# Nanobody substitutions against a PTS EIIA type-4 domain-containing protein

Target sequence: MRRLVIASHERMAEGVKNTLDFITNSSFSVYAVNAYTTQIPLENQLQSVFEEFETEDEIVILTDMLTGSVNQACIPYRNDHVFLMTGFNIPAALEILLYPQDKKLSEKELLRIVETARAQLQLVVSTEELEDE

Starting nanobody, numbered sequentially: QVQLVESGGGLVQAGDSLRLSCAASGLTFSNYPIGWFRQAPGREREFVASILPGLEGSYGTDSVKGRFAISRDNAKNTMYLQMNSLKPEDTAVYYCAAIQRLSSGRVATYWGQGTQVTVSS

All structures and binding effects here are predicted by computation, not measured.

## Gly54Ile

The binder's Gly54, in CDR2, forms a backbone-to-backbone hydrogen bond with target Ile23. Where does Gly54Ile stand relative to the starting design?

Prediction: Far behind. No reliable binding arrangement emerges, so contacts cannot explain the loss. The starting sequence remains the working design.

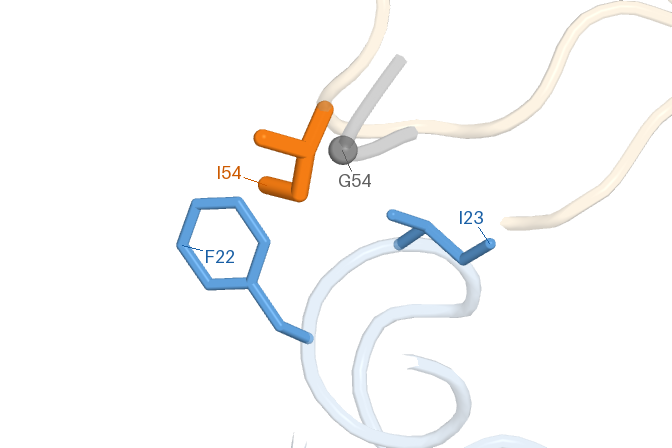
Gly54Ile near target Phe22 and Ile23, with the old side chain gray, the new one orange and target residues blue. Throughout, dashed lines are the polar contacts of just the one model drawn; only those that persist from model to model count as bonds in the text.

## Tyr32Asn

Tyr32, in CDR1, has no steady contact with the target. Does Tyr32Asn improve binding?

Prediction: Yes, and it joins the working design. Asn32 only grazes target Ser27, so the benefit is probably indirect. Binder Pro33 trades target Thr24 for Phe28, binder Leu52 takes over from framework Phe47 against target Leu98, and binder Thr109 gains a hydrogen bond to the target's Gln101 backbone.

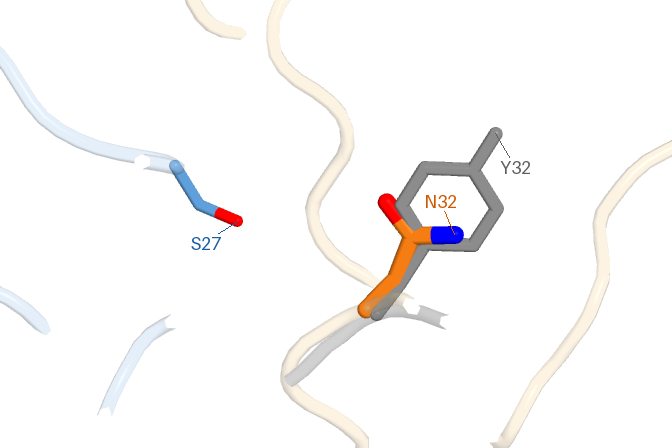
Tyr32Asn beside target Ser27.

## Arg101Leu

Arg101, in CDR3, rests against target Ser27 and hydrogen-bonds to the backbone of Phe28. Does Arg101Leu weaken or strengthen the grip?

Prediction: It weakens it greatly, leaving no dependable complex. Leucine's side chain cannot donate a hydrogen bond, which probably costs the loop an anchor.

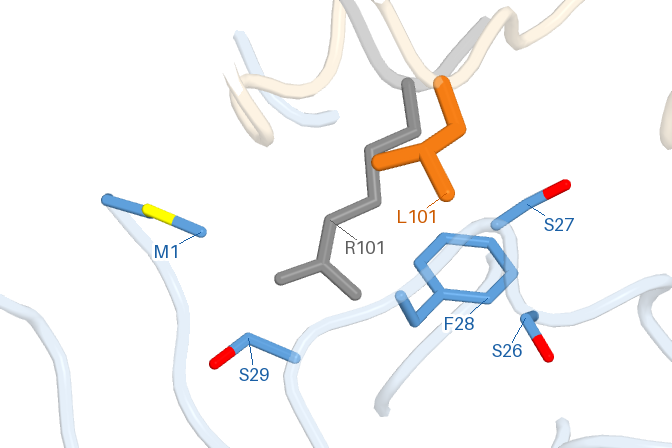
Arg101Leu overlaid on the earlier pose, near target Ser27 and Phe28.

## Ile99Val

Ile99, in CDR3, lies against target Phe28. How does Ile99Val compare with the working design?

Prediction: About level, and Ile99 stays. Valine still meets target Phe28, and binder Phe47 regains target Leu98. Both side chains are hydrophobic and branch at the beta carbon, which may explain their equivalence.

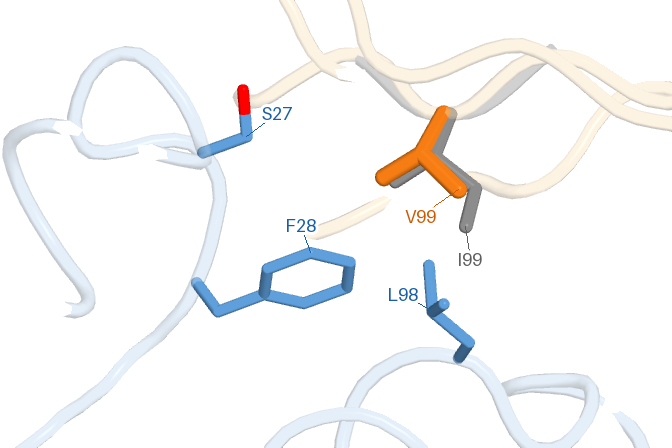
Ile99Val near target Ser27, Phe28 and Leu98.

## Gly54Phe

Binder Gly54 holds target Ile23 through the backbone. Does adding an aromatic ring with Gly54Phe improve binding?

Prediction: No, it is a large regression. The binder finds no convincing placement, suggesting that the ring is hard to accommodate in these surroundings.

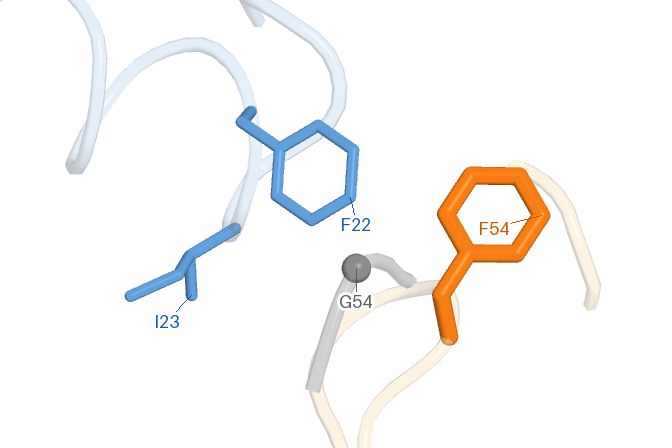
Gly54Phe overlaid on the earlier pose, near target Phe22 and Ile23.

## Thr109Tyr

Thr109, in CDR3, sits against target Gln101 and hydrogen-bonds to its backbone. Does Thr109Tyr loosen or tighten the hold?

Prediction: It loosens it sharply, and the docking becomes uncertain. Tyrosine keeps a hydroxyl but probably carries it too far out to make the same bond.

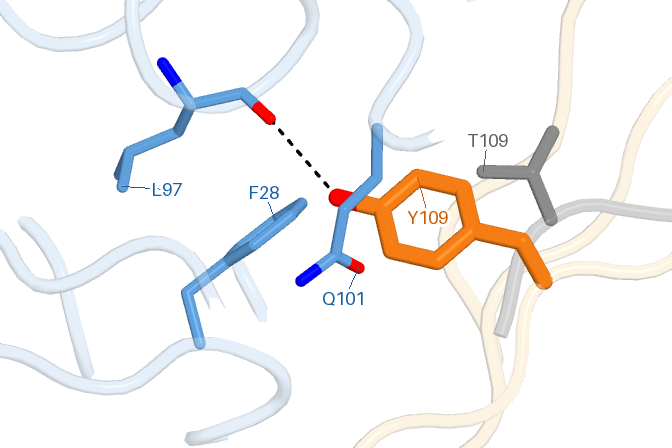
Thr109Tyr near target Phe28, Leu97 and Gln101.

## Ile99Leu

Binder Ile99 contacts target Phe28, and leucine is its isomer. Where does Ile99Leu stand against the working design?

Prediction: Far behind, with no well-defined complex. Size is unchanged and the smaller valine is tolerated, so the position of the branch likely matters.

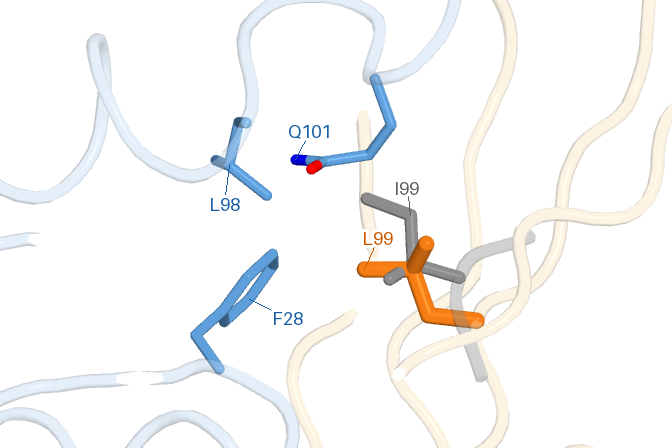
Ile99Leu near target Phe28, Leu98 and Gln101.

## Asn32Tyr/Ile99Thr

Binder Asn32 brushes target Ser27, while binder Ile99 meets target Phe28. Is Asn32Tyr/Ile99Thr an improvement?

Prediction: No, binding is much worse and its geometry unresolved. The variant undoes a helpful substitution and puts a polar group at a hydrophobic contact. Either or both could be responsible.

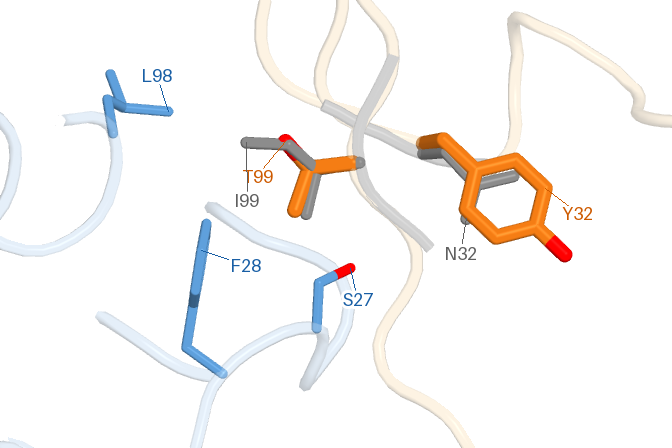
Asn32Tyr/Ile99Thr overlaid on the earlier pose, near target Ser27, Phe28 and Leu98.

## Arg101Tyr/Val107Ile

In CDR3, Arg101 bonds to the target's Phe28 backbone, and Val107 touches target Phe28 and Gln101. Does Arg101Tyr/Val107Ile weaken or strengthen the grip?

Prediction: It weakens it severely, with no trustworthy placement. Losing arginine is a plausible cause, but this variant cannot separate the substitutions.

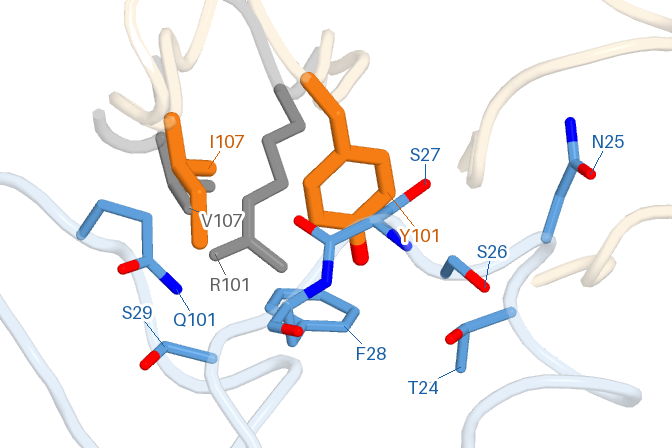
Arg101Tyr/Val107Ile overlaid on the earlier pose, near target Ser27, Phe28 and Gln101.

## Arg101His

Binder Arg101 engages target Ser27 and the Phe28 backbone. Where does Arg101His stand against the working design?

Prediction: Far behind, without a settled binding mode. Histidine can donate a hydrogen bond, but it is shorter than arginine and mostly uncharged, so reach or charge may matter.

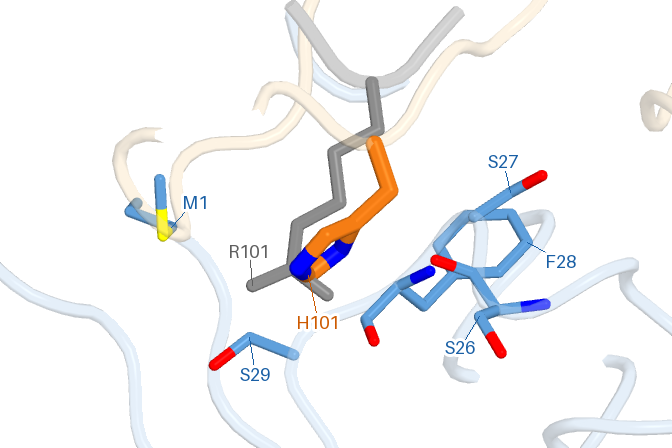
Arg101His near target Ser27, Phe28 and Ser29.

## Ile99Arg/Gly105Asp

In CDR3, Ile99 leans on target Phe28 and Gly105 just reaches target Met1. Does Ile99Arg/Gly105Asp improve binding?

Prediction: No, it is a large step back, and no credible complex forms. A charge beside the target's aromatic ring is probably costly, although the aspartate may also contribute.

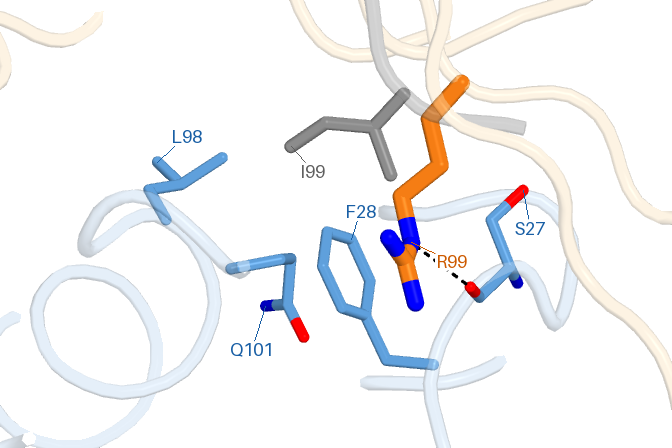
Ile99Arg near target Ser27, Phe28, Leu98 and Gln101.

## Pro53Asn

Pro53, in CDR2, nestles against target Thr24 and Asn25. Does Pro53Asn loosen or tighten the hold?

Prediction: It loosens it greatly, leaving the binder's position unclear. Proline's ring probably provides both a contact surface and a restraint on the loop, which asparagine cannot match.

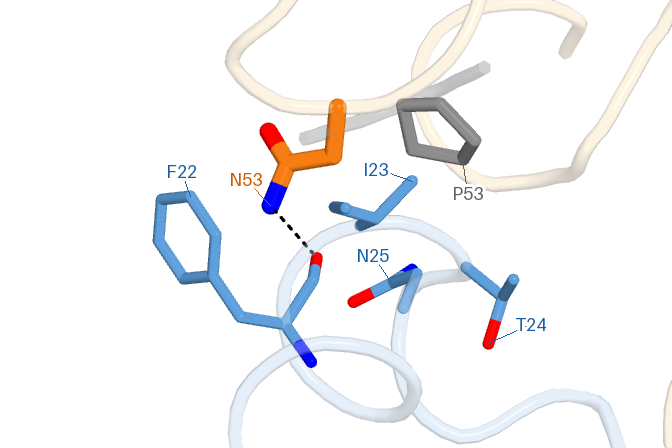
Pro53Asn near target Thr24 and Asn25.

## Gly54Phe/Tyr59Leu

In CDR2, Gly54 bonds to the target's Ile23 backbone, while Tyr59 touches and hydrogen-bonds to target Glu95. Where does Gly54Phe/Tyr59Leu stand against the working design?

Prediction: Ahead, and both substitutions are kept. Phe54 retains the backbone bond and adds packing against target Phe22, Ile23 and Asn25, a partly hydrophobic patch suited to its ring. Binder Leu55 also meets target Ile23. Leu59 gives up target Glu95 and only skims Leu94 and Leu98.

Gly54Phe alone is strongly disfavored, so its effect depends on position 59. Perhaps removing the tyrosine lets CDR2 settle differently, but Tyr59Leu is not tested alone.

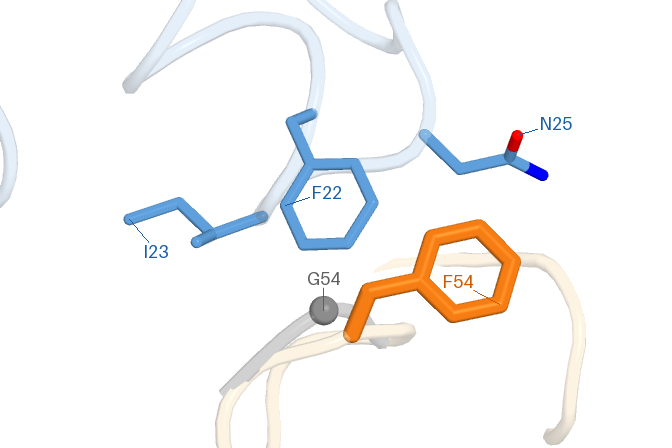
Gly54Phe near target Phe22, Ile23 and Asn25.

## Arg101Tyr

Binder Arg101 still contacts target Ser27 and bonds to the Phe28 backbone. Does Arg101Tyr by itself improve the working design?

Prediction: No, it is a major regression, with no reliable docking. As with leucine and histidine, the likely problem is the loss of arginine's long, charged hydrogen-bond donor.

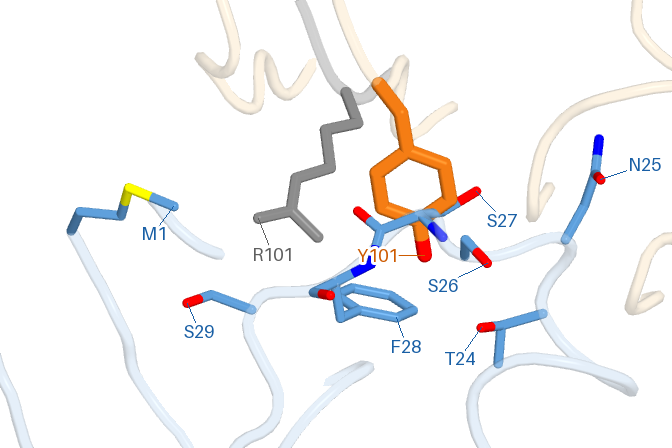
Arg101Tyr overlaid on the earlier pose, near target Ser27 and Phe28.

## Ala108Leu

Ala108, in CDR3, makes no consistent target contact. Does Ala108Leu weaken or strengthen the grip?

Prediction: It strengthens it and is carried forward. Leu108 has only glancing contact with target Gln101, but binder Ile99 now reaches target Leu98. The gain may come from a better-seated loop.

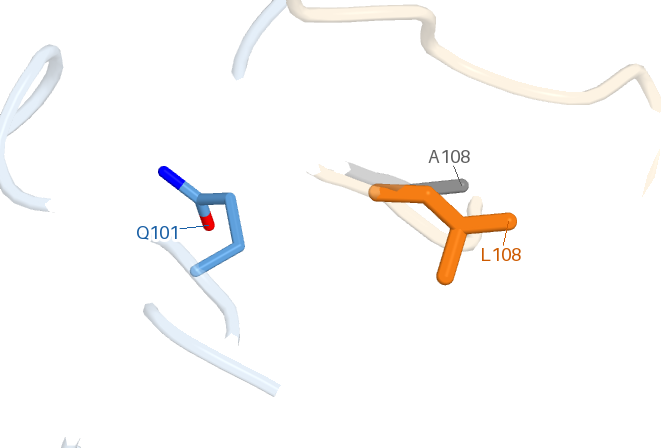
Ala108Leu beside target Gln101.

## Gly105Tyr

Binder Gly105 lightly touches target Met1. Where does Gly105Tyr stand against the working design?

Prediction: Far behind. Tyr105 merely brushes target Met1 and Arg3. Binder Leu59 gains packing against target Leu94, but binder Val107 loses target Phe28, suggesting that replacing the flexible glycine distorts CDR3.

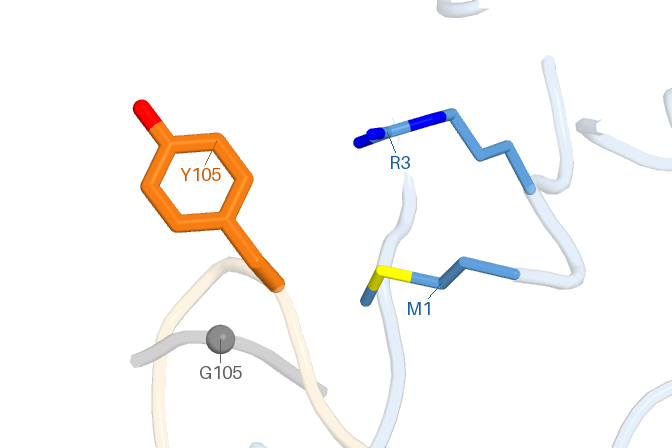
Gly105Tyr near target Met1 and Arg3.

## Phe54Ser

Binder Phe54 covers target Phe22, Ile23 and Asn25 and bonds to the Ile23 backbone. Does Phe54Ser improve binding?

Prediction: No, it is a regression, and Phe54 stays. Serine keeps the backbone bond, still contacts target Phe22 and Ile23, and adds a hydrogen bond to the Phe22 backbone, but loses Asn25. The new bond apparently does not make up for the ring's broader packing.

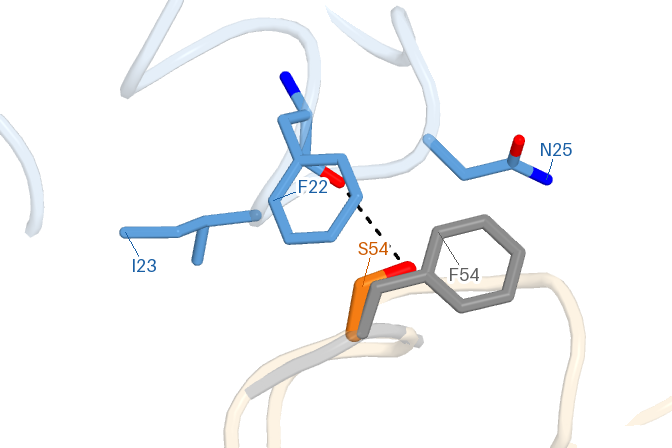
Phe54Ser near target Phe22, Ile23 and Asn25.

## Tyr32Asn/Gly54Phe/Tyr59Leu/Ala108Leu

The best design carries these four substitutions and is predicted to bind far better than the start, with moderate confidence in its modelled interface.

Final sequence: QVQLVESGGGLVQAGDSLRLSCAASGLTFSNNPIGWFRQAPGREREFVASILPFLEGSLGTDSVKGRFAISRDNAKNTMYLQMNSLKPEDTAVYYCAAIQRLSSGRVLTYWGQGTQVTVSS

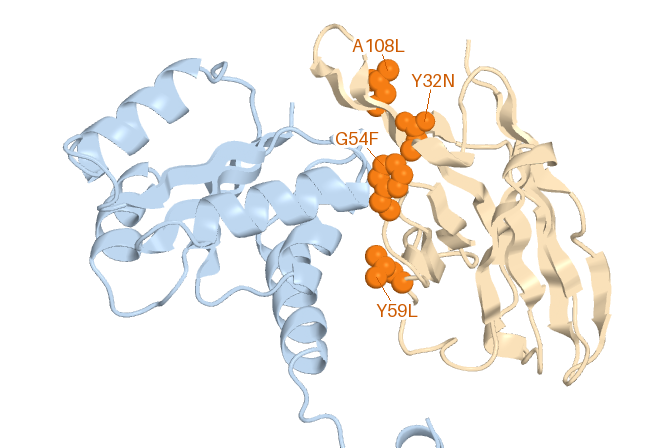
The final complex, with the target pale blue, the binder pale orange and side chains that differ from the start as orange spheres.

## What this target wants from a binder

The predictions favor hydrophobic packing around target Ile23, Phe28 and Leu98, supported by hydrogen bonds to the target's backbone.

In CDR3, they favor a beta-branched hydrophobic residue at 99, with arginine at 101 and threonine at 109 bonding to the backbones of target Phe28 and Gln101. In CDR2, they favor proline at 53 and phenylalanine at 54, the latter paired with Leu59. Binder Asn32 and Leu108 seem to help indirectly, so positions with little contact deserve attention.

Other modelled contacts are not tested individually. Binder Pro33, Leu52, Leu55 and Val107 add hydrophobic packing, and Asn31 bonds to target Asn25. In the framework, Phe37 and Trp111 meet target Pro100, and Glu44 forms a salt bridge with target Lys103.

The predictions argue against replacing binder Arg101 or Pro53, and against leucine at 99, tyrosine at 105 or 109, or a bulky residue at 54 while Tyr59 remains.